User: How does a nanobody grip a site where exposed strand backbone, oily side chains and charged lysines lie side by side? The target is a putative bacterial protease, possibly just one domain of it.

Target: MDKQTEGTVVSVKKQWWLKVNTKMLRMGPLDGTTFPHIAKVKYSVDGTEYSKLVWINAGHPVPKVGDTVHVRYRSDKPKKAKVL

Starting nanobody: EVQLVESGGGVVQPGGSLRLSCAASGFTHDVYLDSWVRQAPGKGPEWVSSIFYDGDVILYADSVKGRFTISRDNSKNTLYLQMNSLRPEDTALYYCARDQGDYYGYSDDPLFGHSSQGTLVTVSS

In silico complex, binder last:
């Protein structure tokens, strides 16, 4: 069955070469190009540490390093996880 | 020692097909983003396609959508790029790269972590 725990964002990397168009992103004083990002999340299950990469589409909120996130994982295979 | 070894390049006529392979070994992390990048003579690197380690995210440059297909065989730790309907402008050195997220903190470094040497694809009559 699925279980939940808390994970921590340990790294964030901009994917600057995967530029996405900015047409729908001209809002207010900030006018420019947005990029997707990859965040790495670490979480522990029964004393064992696991990692998960998360794709963040351009224009979506980018987590900060140190942020706490919720992780849903399979109890029989904790590596099979999703960041909520 | 980490290693990426690509193969499958060659000379092909316009409209032809090639399949590139990139075998990975020595990597210790089980989460990563694999990418194909190409560099035409006299130009800078151009991103072509990327795939997440679990297959959930697959992305293509507009210039190759509908013609190229990226895939992985996890049992062989091998990345593929099927290139169909090739055009002269696809001529380039193609290499693969893997980013394991083995950095700490925020990074906007334009360089990927590990990359292969490259295999030449020439599309010419």
């Amino acid at each position: 069955m699925d279980k939940q725990t808390e994970g921590t964002v340990v790294s964030v990397k901009k994917q600057w070469w995967l530029k996405v168009n900015t047409k729908m992103l001209r809002m207010g004083p900030l006018d420019g190009t947005t990029f997707p990002h990859i965040a790495k999340v670490k979480y522990s299950v029964d004393g064992t540490e696991y990692s998960k990469l998360v794709w963040i589409n351009a224009g979506h909120p980018v987590p900060k390093v140190g942020d706490t996130v919720h992780v849903r994982y399979r109890s029989d295979k904790p590596k099979k996880a999703k960041v909520l | 020692e980490v290693q990426l070894v690509e193969s499958g390049g060659g000379v092909v006529q316009p409209g032809g097909s090639l399949r590139l392979s990139c075998a990975a070994s020595g990597f210790t992390h089980d989460v990563y983003l694999d990418s194909w990048v190409r560099q035409a003579p006299g130009k800078g690197p151009e991103w072509v396609s990327s795939i997440f380690y679990d297959g959930d995210v697959i992305l293509y440059a507009d210039s190759v959508k509908g013609r190229f297909t990226i895939s992985r065989d996890n049992s062989k730790n091998t990345l593929y790029l099927q290139m169909n309907s090739l055009r002269p402008e696809d001529t380039a050195l193609y290499y693969c790269a893997r980013d394991q997220g083995d950095y700490y903190g925020y990074s906007d470094d334009p360089l990927f972590g590990h990359s292969s040497q490259g295999t030449l694809v020439t599309v010419s009559s």

Advisor: It has to replace the water around polar groups with new partners while covering the nonpolar ones. All structures and outcomes here are unverified computed predictions, not measurements. Numbering runs sequentially along each chain, not by an antibody scheme, and residues are the nanobody's unless marked as the target's. Each variant is compared with the working design, the best so far.

User: What do Y53P and P110I do?

Advisor: They are computed to be about neutral, so the start remains the working design. Proline keeps the tyrosine's contact with target L53, while I110 loses the one with target W16, which appears dispensable.

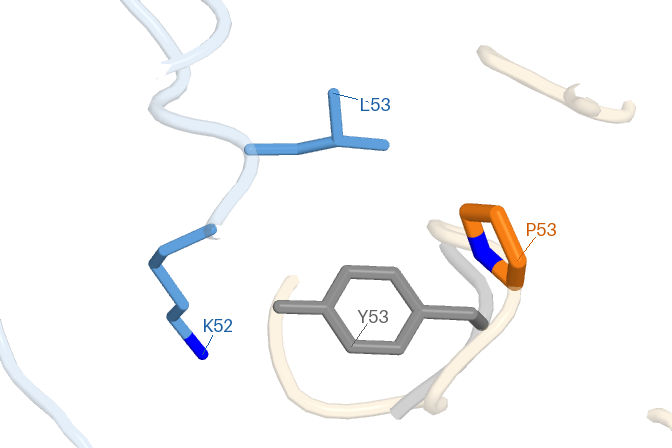
Y53P beside target K52 and L53, with the old side chain gray, the new one orange and target residues blue. These views use one predicted model apiece and draw its polar contacts as dashes; the text goes by what most predictions agree on, which may be fewer bonds.

User: And Y32F with Y106W?

Advisor: This variant is predicted to bind far worse. Y32 grazes target L53, and Y106 rests against target V12 and H37. Tryptophan may be too bulky there, but the variant cannot be placed reliably, leaving the cause uncertain.

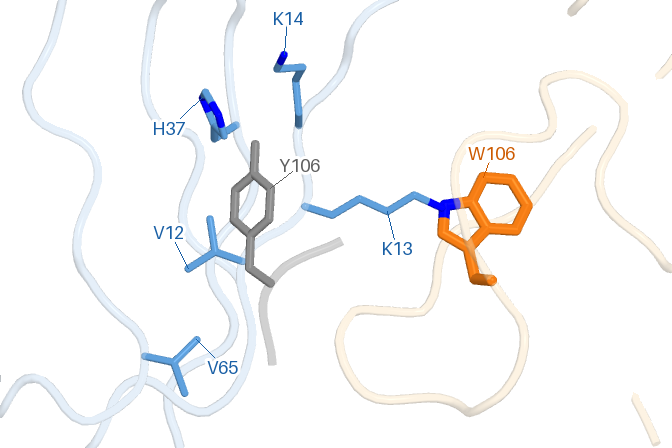
Y106W overlaid on the working design's pose, near target V12, K14 and H37.

User: What about L59W and S107W?

Advisor: They are computed to be strongly unfavorable, with no dependable binding geometry. In the working design, L59 touches target W55, and S107 pairs its backbone with target V12 and K14. Either large ring could crowd its surroundings.

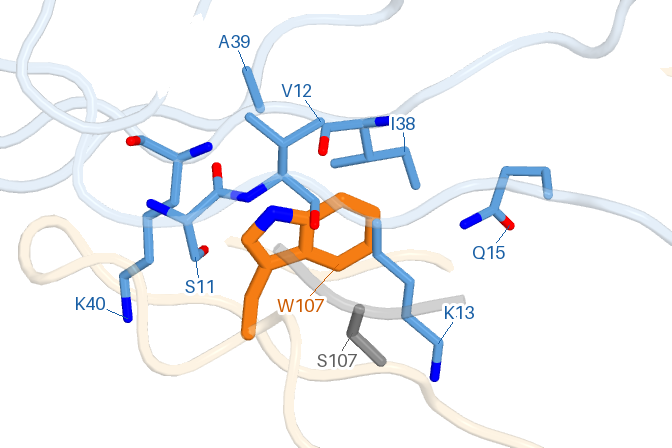
S107W overlaid on the working design's pose, near target V12, K13 and I38.

User: How do L33H and Q100D fare?

Advisor: The variant is predicted to bind better, and both substitutions carry forward. Histidine keeps leucine's contact with target I38. Where Q100 only brushes target K40, D100 makes a backbone hydrogen bond to it, replacing one from G101. V31 also gains contact with target K40, and Y104 with target V10 and V65. A negative charge plausibly suits this lysine-rich area, though neither substitution is isolated.

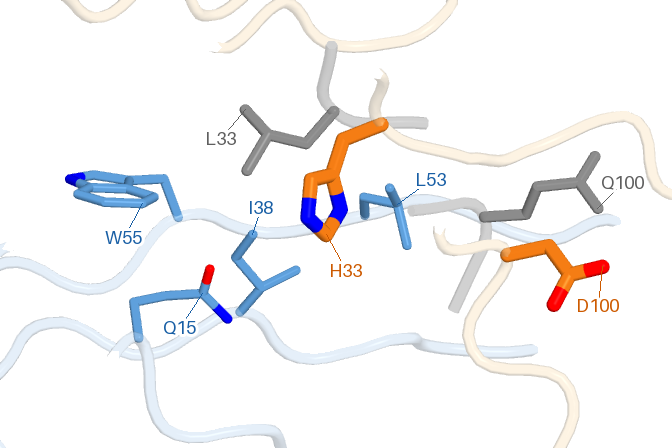
L33H and Q100D, with target Q15, I38, L53 and W55.

User: What if H33L restores the leucine, alongside Y104D?

Advisor: Predicted binding is worse. Position 33 still meets target I38, but D104 gives up target V10 and V65, and G105 loses its backbone bond to target V10. Aspartate may sit poorly beside those valines and disturb the strand pairing.

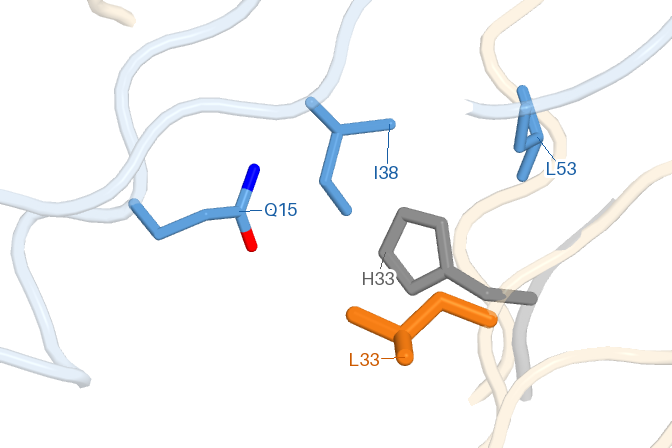
H33L beside target Q15, I38 and L53.

User: And H33L with F52M?

Advisor: Little change is predicted, so neither is kept. Residue 33 moves from target I38 to W55, while methionine retains the ring's contacts with target L53 and W55 but loses target I38. A flexible nonpolar chain seems an adequate substitute here.

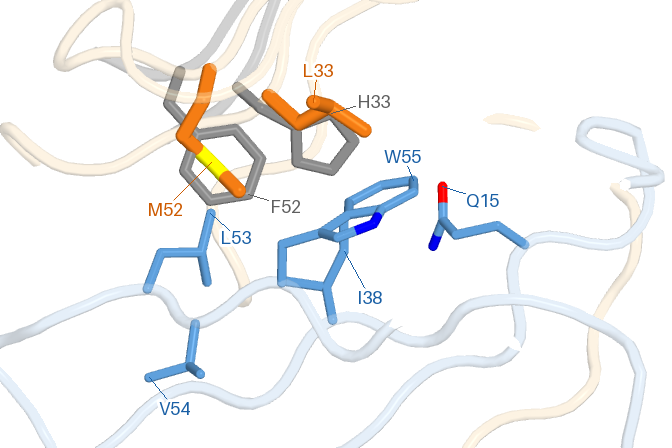
F52M and H33L near target I38, L53 and W55.

User: What happens with Y106F and D109S?

Advisor: The pair is computed to be roughly neutral and is not adopted. Phenylalanine loses the hydrogen bond to target H37 but still lies against target V12 and H37, suggesting that the ring matters more than its hydroxyl. Position 109 stays peripheral.

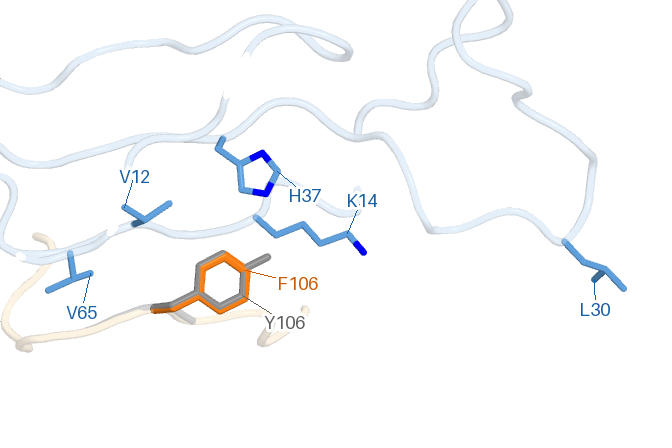
Y106F near target V12, K14 and H37.

User: How about S50R with G105A?

Advisor: Binding is predicted to be much worse, and no trustworthy pose emerges. S50 has no lasting target contact, whereas G105 pairs with the backbone of target V10 and V12. The contacts don't reveal which substitution is responsible.

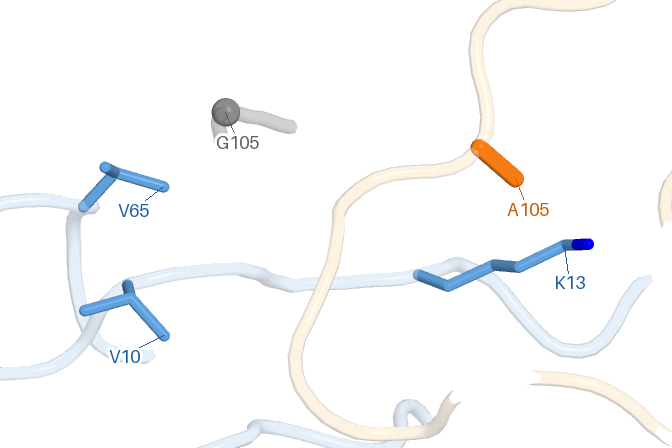
G105A overlaid on the working design's pose, near target V10, K13 and V65.

User: And V31F with Y53E?

Advisor: These are computed to be very unfavorable, leaving the complex poorly defined. V31 nestles among target K40, S51 and L53, and Y53 leans on that same leucine. Extra bulk at 31 or charge beside the leucine could be the cause.

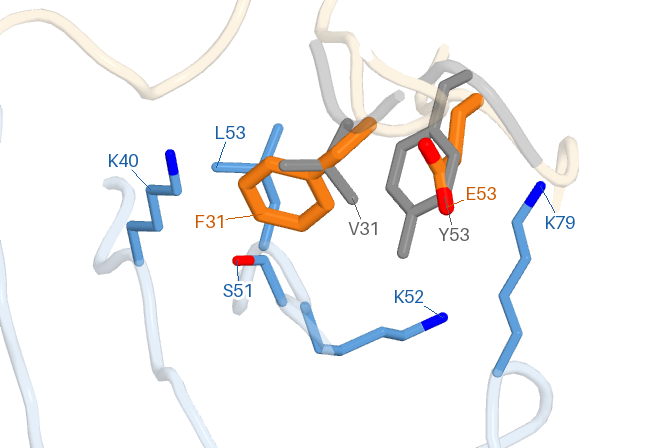
V31F and Y53E, with target K40, S51 and L53.

User: What do F52I and G101D give?

Advisor: This variant is predicted to bind worse. Isoleucine keeps the contacts with target I38, L53 and W55. Unlike glycine, D101 forms a salt bridge to target K13 and a backbone hydrogen bond to target K40. However, S107 and L111 lose contacts with target K13, and V31 with target K40, which may outweigh those gains.

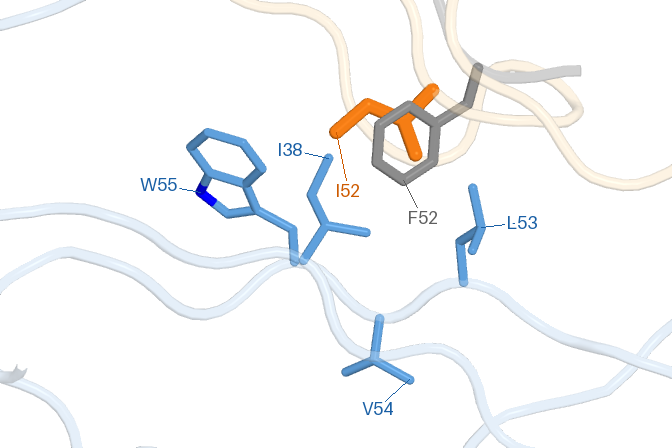
F52I near target I38, L53, V54 and W55.

User: What about H33L with D109Y?

Advisor: The computed effect is strongly unfavorable. L33 still touches target I38 and Y109 only skims target W16, but the pose shifts. L111 gains target W17, while V31 loses target K40 and Y104 loses target V10 and V65. The local contacts don't explain the shift.

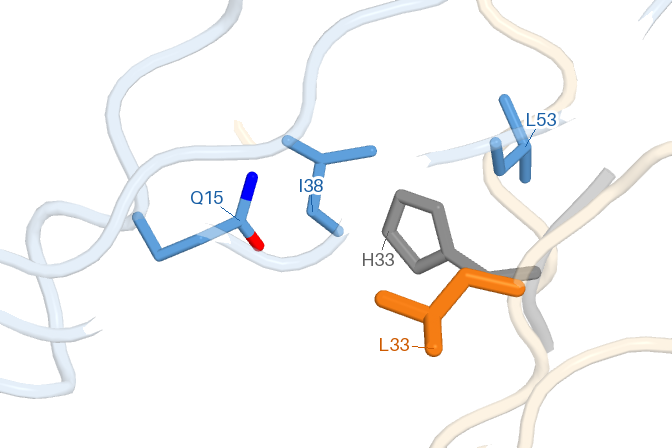
H33L with target Q15, I38 and L53.

User: And D54F with V57W?

Advisor: Far worse binding is predicted, with no reliable placement. Phenylalanine cannot make D54's salt bridge to target K52, and tryptophan may not fit where V57 meets target W55. Either could account for the loss.

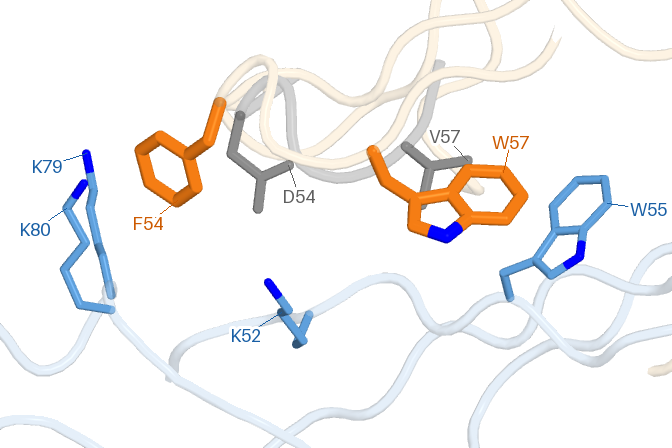
D54F and V57W, with target K52, W55 and K79.

User: How do G101Y and L111G compare?

Advisor: They are computed to be favorable, and both join the working design. Glycine at 101 hardly reaches the target, whereas tyrosine spreads across target K13, I38, K40 and L53 and makes a backbone hydrogen bond to target K40. G111 retains the backbone bond to target K13, and Y53 gains a hydrogen bond to the backbone of target L53. The new ring probably fills unused space against nonpolar side chains and lysine stems, although L111G may contribute.

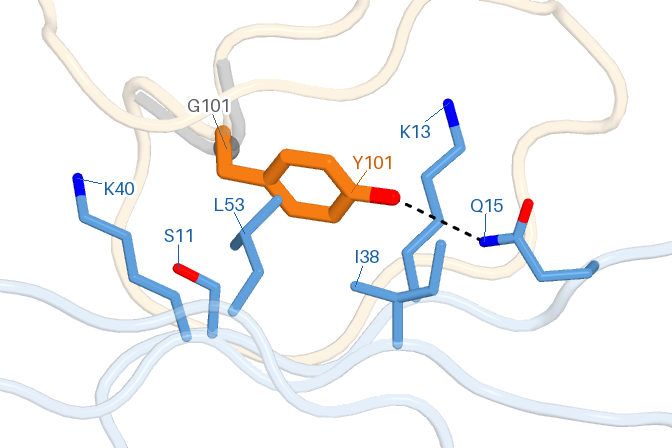
G101Y among target K13, I38, K40 and L53.

User: What comes of S107F and D109E?

Advisor: Predicted binding is about the same, so the working design stands. F107 preserves the pairing with target V12 and K14, which uses only backbone atoms, and E109 remains marginal. D108 gains a salt bridge to target K14 and a hydrogen bond to target W16, perhaps offset as Y101 and G111 lose contacts with target K13.

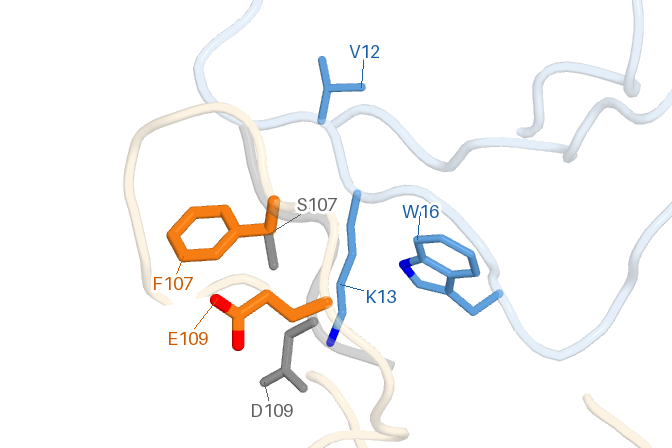
S107F and D109E near target V12, K13 and W16.

User: And Y104Q with G105Y?

Advisor: This variant is predicted to bind better, and both substitutions are kept. Q104 only brushes target V10 and V65, which the old ring covers, while Y105 keeps glycine's backbone bonds to target V10 and V12. Y101 loses contact with target K13, and D108 with target K14. These contacts don't explain the gain, but the pairing evidently needs no glycine.

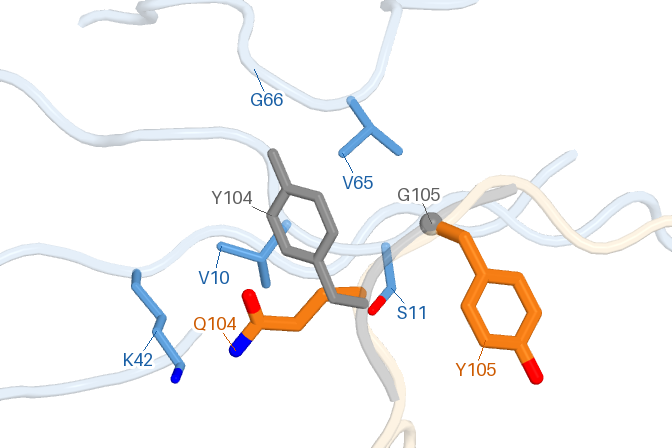
G105Y and Y104Q near target V10, S11, K42 and V65.

User: What about V31H with F52I?

Advisor: Together they are computed to be highly unfavorable, yielding no credible pose. V31 normally fits against target K40, S51 and L53, and F52 against target I38, L53 and W55. Because F52I keeps its contacts when paired with G101D, suspicion falls on the larger, more polar histidine.

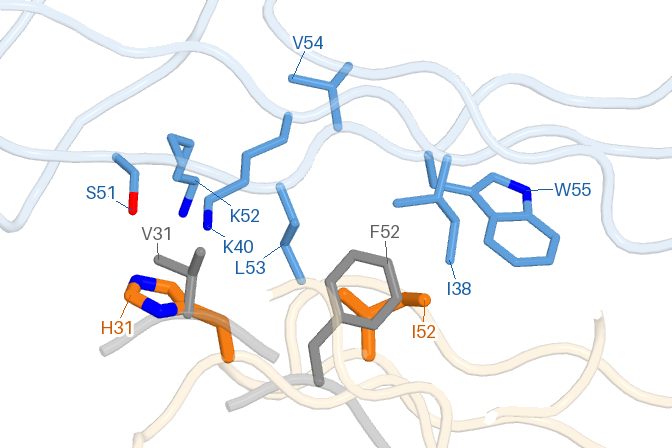
F52I and V31H, with target I38, K40, S51, L53 and W55.

User: Which design is best overall?

Advisor: The one carrying L33H, Q100D, G101Y, Y104Q, G105Y and L111G. It is predicted to bind far better than the start, with moderate confidence in its interface.

Its sequence: EVQLVESGGGVVQPGGSLRLSCAASGFTHDVYHDSWVRQAPGKGPEWVSSIFYDGDVILYADSVKGRFTISRDNSKNTLYLQMNSLRPEDTALYYCARDDYDYQYYSDDPGFGHSSQGTLVTVSS

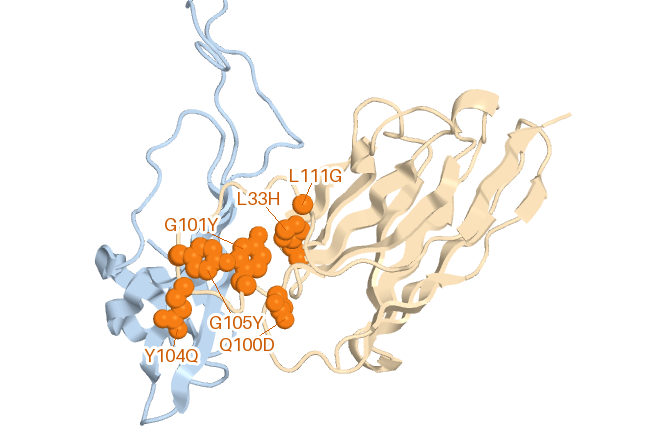
The final complex, with the target pale blue, the nanobody pale orange and side chains that differ from the start as orange spheres.

User: So what does this target want from a binder?

Advisor: The predictions favor a loop that pairs its backbone, at 105 and 107, with target V10, V12 and K14. Both positions can accept an aromatic ring, as Y105 and F107 show. Nearby, the favored design has tyrosine at 101 over target I38, K40 and L53, and either tyrosine or phenylalanine serves at 106.

Nonpolar coverage comes from a small V31, from F52, V57 and L59 around target W55, and from W47 and F112 at target W17, while H33 meets target I38. Acidic side chains answer the lysines: D30 for target K79, D54 and D56 for target K52, and D99 for target K13.

The predictions disfavor variants with rings at 31 or 109, tryptophan at 57, 59, 106 or 107, arginine at 50, isoleucine at 52, aspartate at 101 or 104, or phenylalanine replacing D54. Each caution is tentative, because every substitution comes with a partner.